Residue replacements in a minibinder against a Sphingomonas DUF4440 protein

The target was a DUF4440 domain-containing protein from an unclassified Sphingomonas, possibly represented here by a single domain.

Target sequence: MKIEVGQREIIDVIERFWRAMDARDTVTASTLVASDLIVIDAFAPFHWAGANSFNRWVDSLWAFCDSNDISVGQTTLRAPSRLNIAGDHGYVVSPAIMASARGNELVSQQGMVITTLRRLDGAWRIATLVWAGR

Starting binder sequence: DEPEYFDGDTVVLKMRPVSKKLQRKLLKFMEKYISKNFPDGDLSFSDFYEIFEEMEEYFKKKGIPVDFVLELV

Folding the sequences together gives this model.
């Protein structure tokens, strides 16, 4: 897929977001999401929306990691399989590998990160974030 | 108890106990290797086997043997 300038902007936001999350830099990650962020992920409660959704998802993520002895994680985003921009709205489907260390095991999972974005005050922000297993 | 996994492309690599610092380096190696050599498409089992062999060789050359055993779950 050939990446145009506008497409590069939203891919950069998604990449910066996951780089921040992998470093557990939730302050930086929070600057890249919309205030009304919706998250769907593969651990309970699976859906976070409404007030303070980003921080509630992050709290649940760390609790999930603690419960499962997951000490570190690394996201590998692949070239997008879908990328659409219409005005101030973006839609990106990124194949991804979520790798983590669990005790003396490295666990790698392939799946899809589905991201919608909105351009707000001149900046693209993640509005919906979905982890979809294969 | 091991966590439940969804069907599909989950690969587990068992290794001797290593520090959290080394775990981060191993995961970072994987990310860089995959991004460079497999920029698109799904990874097969043989692709993961290649990744883990290259990782083991890389760290062995740095004096850090990691001794992997590959398992599919």

All structures and binding outcomes were computed from models of the complex rather than measured.

Trial 1 applied K14->H/R24->K/I34->F/F38->A to the starting binder, the initial baseline. Binder K14 had grazed target N104. In the first helix, R24 lay against target V72 and I34 against T76, R78 and I97, while the backbone of loop residue F38 hydrogen-bonded to R78. Predicted affinity was sharply down. The variant could not be placed reliably on the target, so any explanation, such as crowding by the ring at 34, remained conjecture.

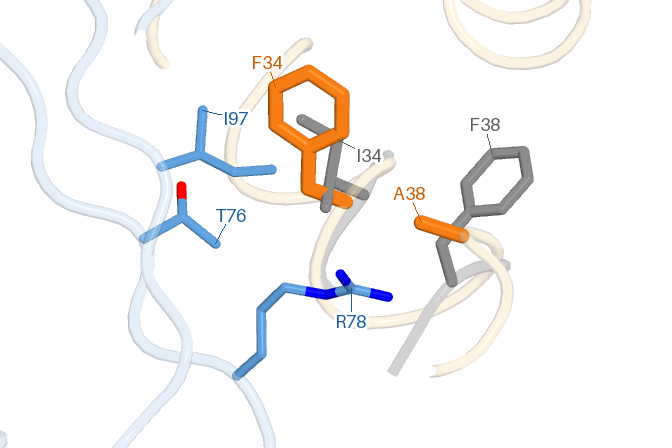
Binder I34->F/F38->A beside target T76, R78 and I97, with old side chains gray, new ones orange and target residues blue. Only one of the repeated predictions is pictured each time, with dashes for its possible hydrogen bonds; the description keeps to bonds found in a majority of the models.

Trial 2 made K20->E/L27->F in the first helix. K20 had rested on target S71 and V72, and L27 on V72, G73, Q74, A99 and S100. As a result of the pair, predicted affinity decreased greatly. E20 made no stable contact, and F27 left V72 for A101 and L106. Binder L13 and L26 lost their packing on L106, and Q23 its hydrogen bond to G103, suggesting that the larger ring displaced its neighbors.

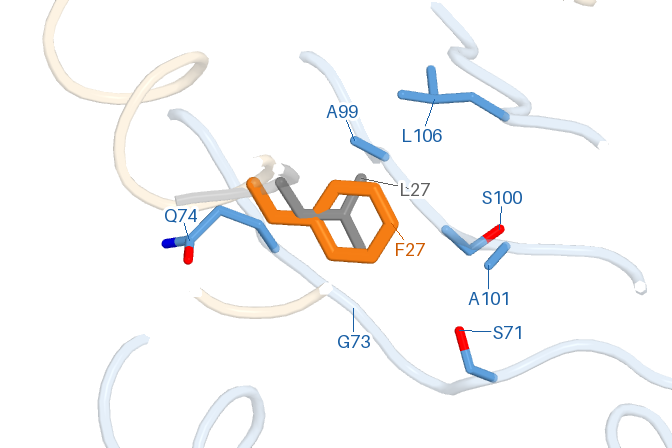
Binder L27->F with target S71, G73, Q74, A99, S100, A101 and L106.

Trial 3 introduced D9->L/K28->Y. Loop residue D9 had shared a backbone hydrogen bond with target Q110 and a salt bridge with R134, whereas K28 only brushed Q74. The model indicated a weaker interface. L9 kept the backbone bond and packing, and Y28 stayed marginal. The likeliest cost was the salt bridge, which leucine cannot form.

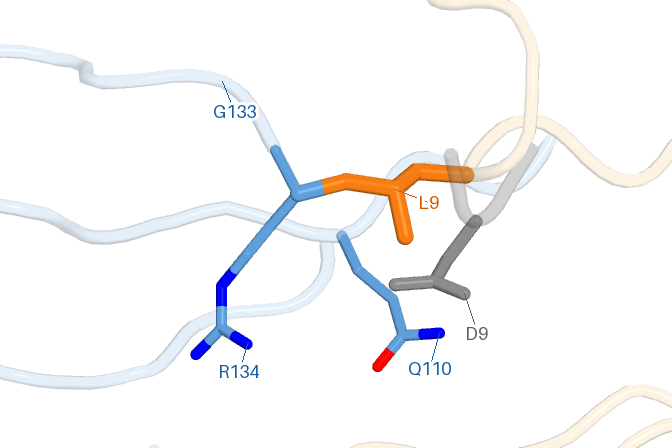
Binder D9->L with target Q110, G133 and R134.

Trial 4 combined Q23->L/L27->A/K28->R/L43->F. Q23 had hydrogen-bonded to target S71 and the G103 backbone, L27 covered the patch around G73 and A99, and K28 grazed Q74. Loop residue L43 touched I97 and Q110. With these replacements introduced, predicted affinity fell steeply, and no dependable binding mode emerged. Leucine lacks glutamine's polar tip and alanine offers little surface for packing, so both may have contributed.

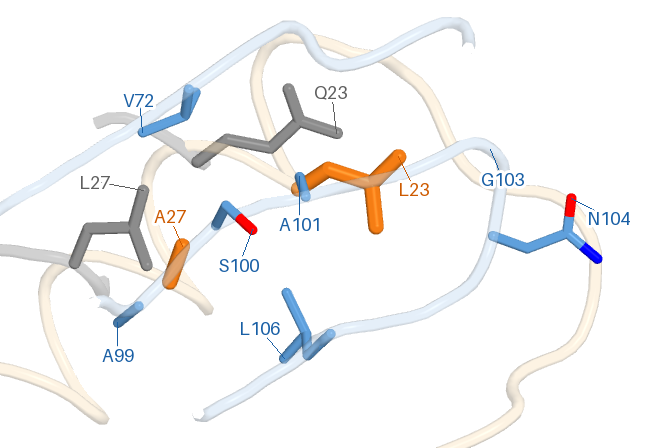
Binder Q23->L/L27->A with target V72, A99, S100, A101, G103, N104 and L106.

Trial 5 tested P3->L/L13->E/R24->Y/L26->I. P3 had no lasting target contact. L13, in the binder's first strand, paired with the backbone of target L106 and, like L26, packed against that residue; R24 touched V72. Owing to this set, the modeled complex weakened greatly and its arrangement became uncertain. Putting a charge at 13 into a cluster of leucines was one plausible cause.

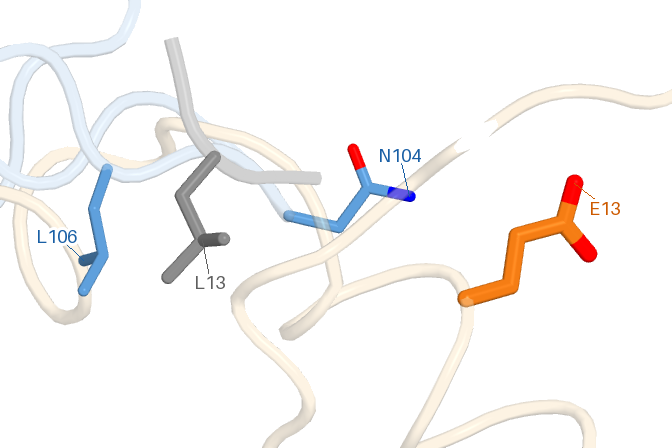
Binder L13->E, laid onto the earlier design's pose, with target N104 and L106.

Trial 6 made L27->V/P39->W. L27 had bridged the target strands carrying G73 and A99, and loop residue P39 lightly touched R78 and A79. According to the model, the pair likely diminished binding severely. No reliable placement was found. Valine may have been too short and too poor a helix former, although exchanging proline for tryptophan could also have disturbed the loop.

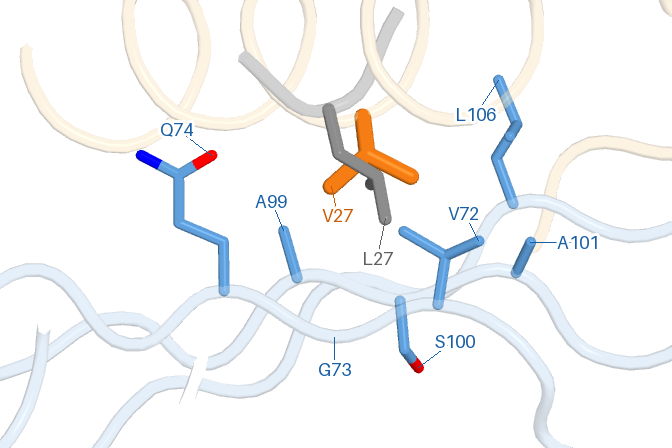
Binder L27->V with target V72, G73, Q74, A99, S100, A101 and L106.

Trial 7 applied D9->Q/L13->F/L27->H/D42->W. Binder D9 and D42 had both formed salt bridges with target R134, L13 lay on L106, and L27 on the patch around A99. Predicted affinity was far lower. The complex was too uncertain to assign contacts, but removing both acidic partners of R134 while replacing two packed leucines with rings offered several possible causes.

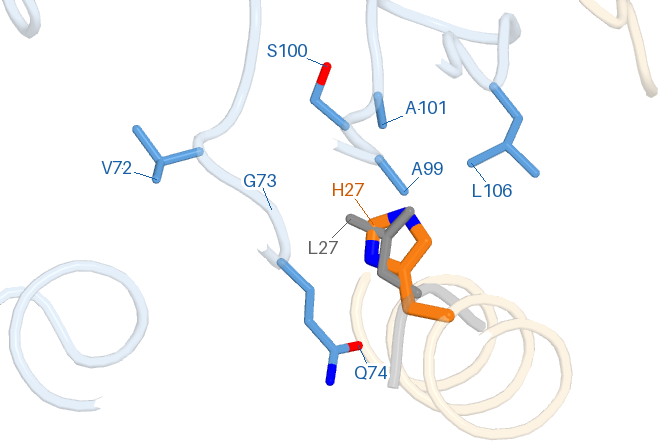
Binder L27->H with target V72, G73, Q74, A99, S100, A101 and L106.

Trial 8 introduced D7->I/M30->E/E31->S/S35->T. Loop residue D7 had grazed target R134. Along the first helix, M30 made marginal contact with A99, L106 and S108, E31 packed against Q74 and T76, and S35 brushed T76. Predicted affinity increased as a result, and all four replacements entered the baseline. E30 hydrogen-bonded to S108, and S31 to T76 while still touching Q74. I7 had no stable contact, T35 stayed peripheral, and binder L43 lost contact with I97. The new bonds to target hydroxyl-bearing residues probably supplied the gain, though neither was tested alone.

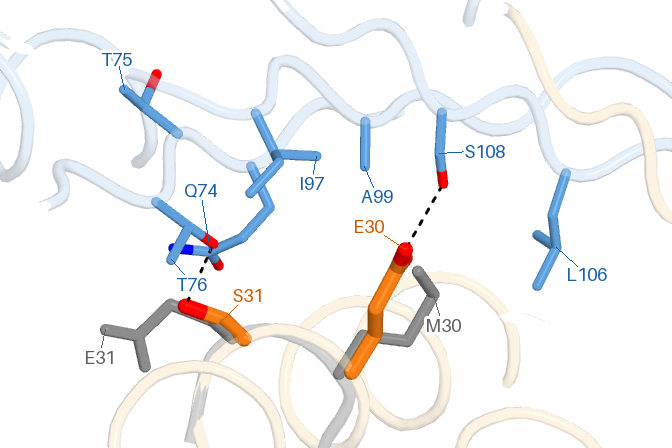
Binder M30->E/E31->S with target Q74, T75, T76, I97, A99, L106 and S108.

Trial 9 combined L13->G/Q23->E/F38->L/D42->H. L13 had lain on target L106, Q23 bonded to S71 and G103, the F38 backbone bonded to R78, and D42 paired with R134. The model indicated a much weaker interface and gave no trustworthy pose. Glycine could have loosened the strand, and a charged glutamate cannot donate a hydrogen bond to the G103 backbone, but the effects could not be separated.

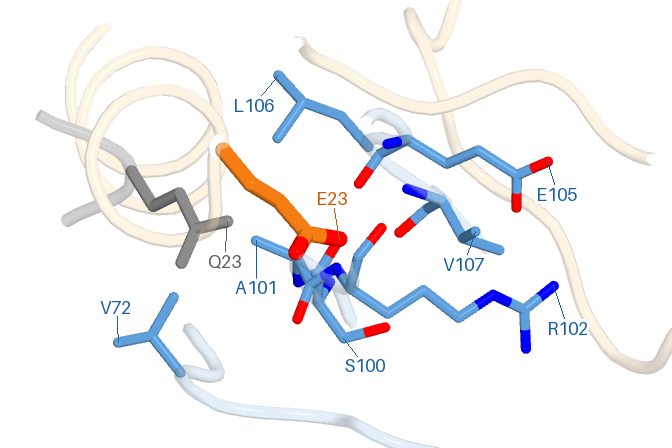
Binder Q23->E, laid onto the earlier design's pose, with target V72, S100, A101, R102, E105, L106 and V107.

Trial 10 made R24->E/I34->Y. R24 had touched target V72, and I34 had packed against T76, R78 and I97. With the pair introduced, predicted affinity fell. E24 still touched V72, Y34 gained a hydrogen bond to T76, and binder L43 regained I97. However, Y34 no longer packed on R78, and binder D40 lost its backbone bond to that arginine. The loosened hold on R78 may have outweighed the gains, as may the charge reversal at 24.

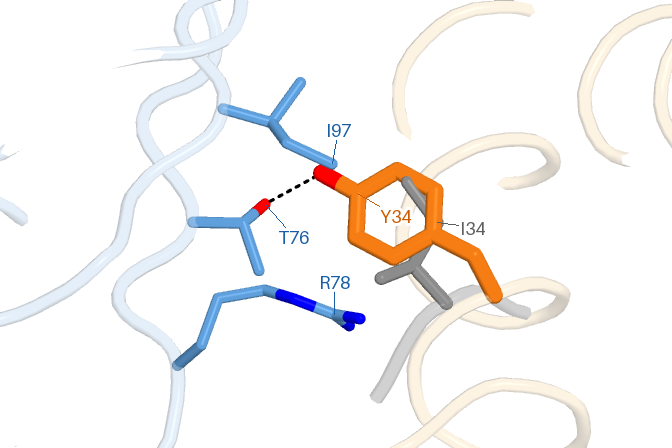
Binder I34->Y with target T76, R78 and I97.

Trial 11 tested G8->P/Y49->K, in the loop before the first strand and in the second helix, respectively. Neither original residue had a persistent target contact. Owing to the pair, the modeled complex strengthened, and both replacements were carried forward. The P8 backbone hydrogen-bonded to target Q110, binder K14 and M15 reached E105, and L43 returned to I97. Proline may have stiffened the loop in a shape suited to strand pairing. K49 made no stable contact, but an indirect contribution remained possible.

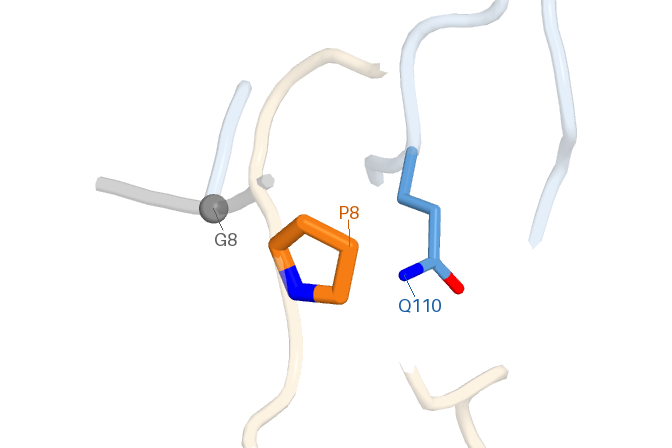
Binder G8->P beside target Q110, with the old binder laid onto the new pose.

Trial 12 applied V11->A/K28->N/D42->N/L43->Q. V11 had paired with the backbone of target S108, K28 grazed Q74, D42 formed a salt bridge with R134, and L43 lay on I97. From the model, the set likely diminished binding. A11 and N28 kept the earlier contacts, but N42 lost the salt bridge and Q43 traded I97 for a hydrogen bond to R78 and packing on Q110. Several new hydrogen bonds elsewhere apparently did not offset the lost charge pair and nonpolar packing.

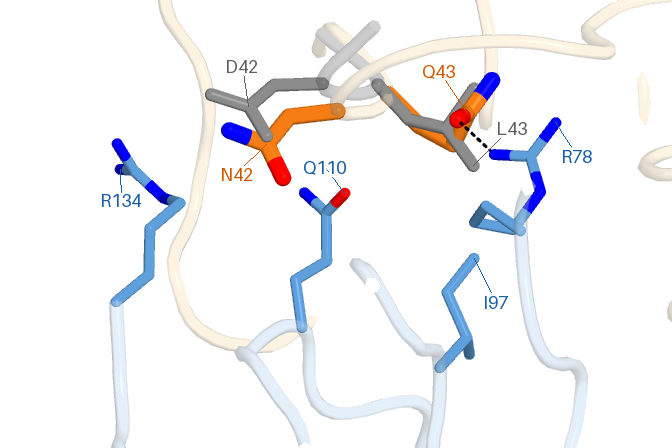
Binder D42->N/L43->Q with target R78, I97, Q110 and R134.

Trial 13 introduced P8->H/L27->F/I34->V/L43->F. The P8 backbone had bonded to target Q110, L27 spanned the patch from V72 to L106, I34 touched T76, R78 and I97, and L43 also touched I97. Predicted affinity was markedly down. H8, V34 and F43 preserved or extended their contacts, whereas F27 lost V72 and A99 and shifted toward A101. Binder Q23 and R24 also lost contact with S71 and V72, respectively. As in trial 2, the ring seemed to unseat this part of the helix.

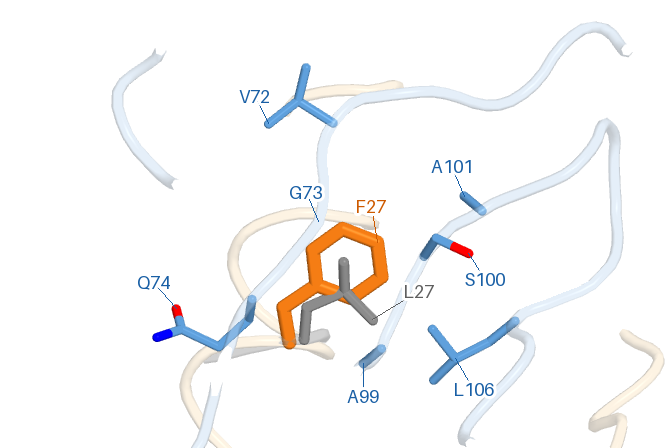
Binder L27->F with target V72, G73, Q74, A99, S100, A101 and L106.

Trial 14 made M15->L/D42->E. M15, just past the first strand, had bonded to the backbone of target N104 and packed against N104, E105 and L106; D42 paired with R134. Predicted affinity held as a result, and the baseline was unchanged. L15 lost E105 but kept the other contacts, and E42 retained the salt bridge. Both replacements preserved the original chemistry, which probably explained the tolerance.

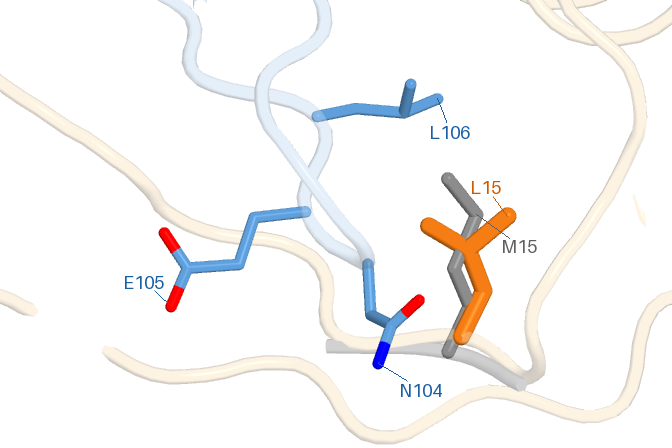
Binder M15->L with target N104, E105 and L106.

Trial 15 combined D9->E/V11->Y/S31->L/F38->Y. D9 had touched target R134, and S31 hydrogen-bonded to T76. The backbones of D9, V11 and F38 bonded to Q110, S108 and R78, respectively. The model indicated a greatly weakened interface. Those backbone bonds survived, but E9 moved from R134 to G133, and L31 touched A99 while losing the T76 bond. Binder I7 also left R134, and K14 and M15 left E105. Strand pairing alone appeared insufficient once the surrounding side chains fitted less well.

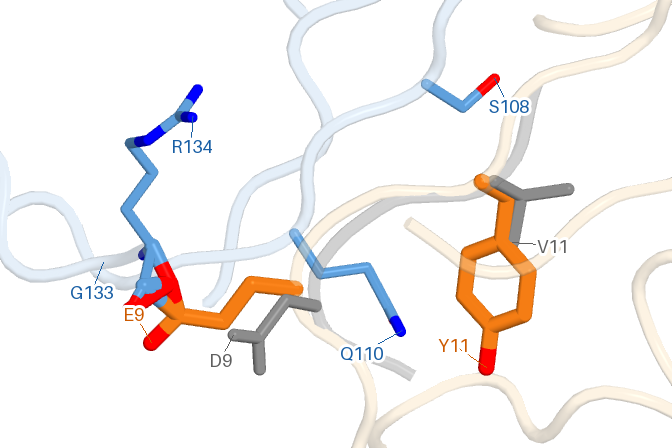
Binder D9->E/V11->Y with target S108, Q110, G133 and R134.

Trial 16 tested M15->L/K20->L. M15 had contacted target N104, E105 and L106, and K20 rested on S71 and V72. With both introduced, predicted affinity held steady, and neither was adopted. L15 kept the N104 backbone bond and L106 packing, while L20 touched the same residues as lysine. Position 20 therefore seemed to rely on nonpolar contact more than on positive charge.

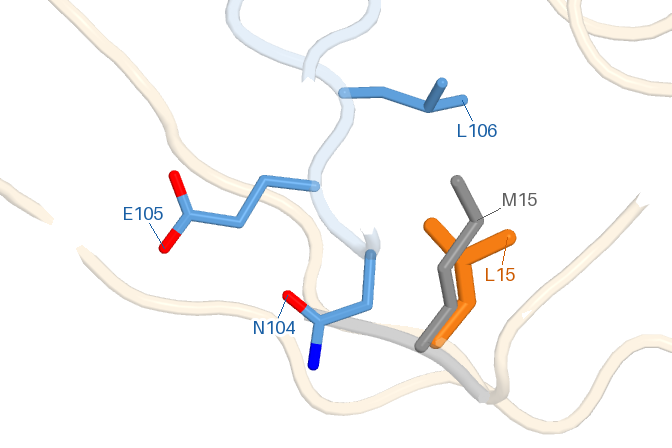
Binder M15->L beside target N104, E105 and L106.

Trial 17 applied T10->I/V12->I/Q23->K/D42->E. Strand residues T10 and V12 had packed against target Q109 and E105, respectively. Q23 touched A101 and bonded to S71 and G103, and D42 paired with R134. Owing to these replacements, the modeled complex strengthened, and the variant became the baseline. I10, I12 and E42 kept their partners, K23 lost only the S71 bond, and the binder's I7 backbone bonded to R134. The contacts did not clearly explain the gain. Isoleucine may have added strand packing, while D42->E had shown no evident benefit in trial 14.

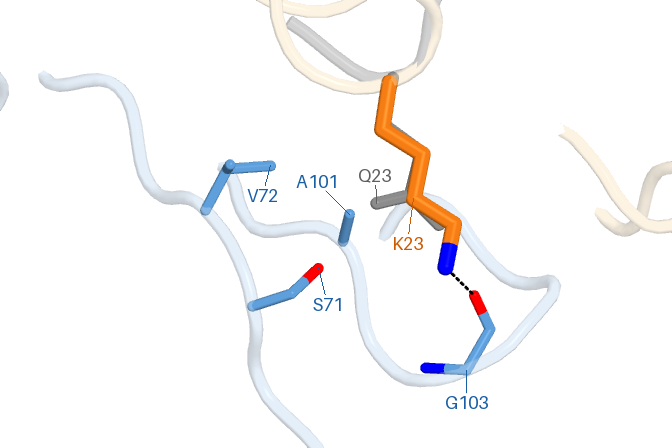
Binder Q23->K with target S71, V72, A101 and G103.

The best design overall carried the replacements from trials 8, 11 and 17. Its modeled interface was confident, and its predicted binding was far better than that of the starting binder.

Final binder sequence: DEPEYFIPDIVILKMRPVSKKLKRKLLKFESKYITKNFPDGELSFSDFKEIFEEMEEYFKKKGIPVDFVLELV

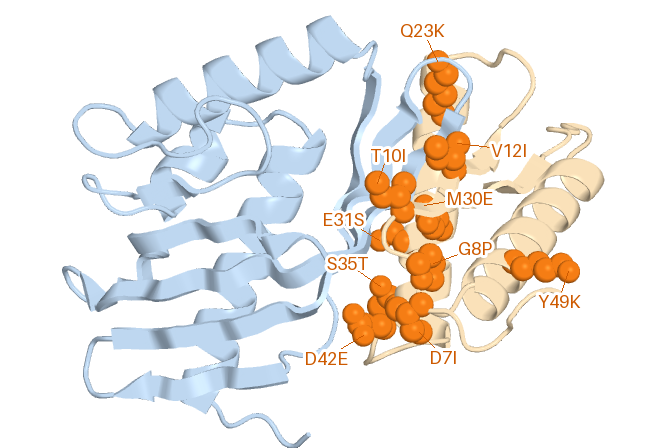
The final complex, with the target pale blue, the binder pale orange and side chains that differ from the start shown as orange spheres.

Because replacements were always tested together, preferences at single positions remained inferences. The predictions favored a binder whose residues 9, 11, 13 and 15 paired with the target backbone at Q110, S108, L106 and N104, with proline at 8 and branched nonpolar side chains at 10 to 13. In the adjoining helix, they favored leucine at 27 against the patch around G73 and A99, leucines at 13 and 26 against target L106, and isoleucine at 34 against T76, R78 and I97. Polar side chains suited specific partners: a hydrogen-bond donor at 23 for G103, glutamate at 30 for S108 and serine at 31 for T76. Target R134 was best served by aspartate at binder 9 and either acidic residue at 42, and R78 by the backbone of binder loop 38 to 41, with L43 resting on I97 nearby. Binder positions 15 and 20 tolerated leucine. The predictions argued against replacing L13 or L27, placing aromatic rings at 34, removing the acids facing R134, or giving up established packing for extra hydrogen bonds.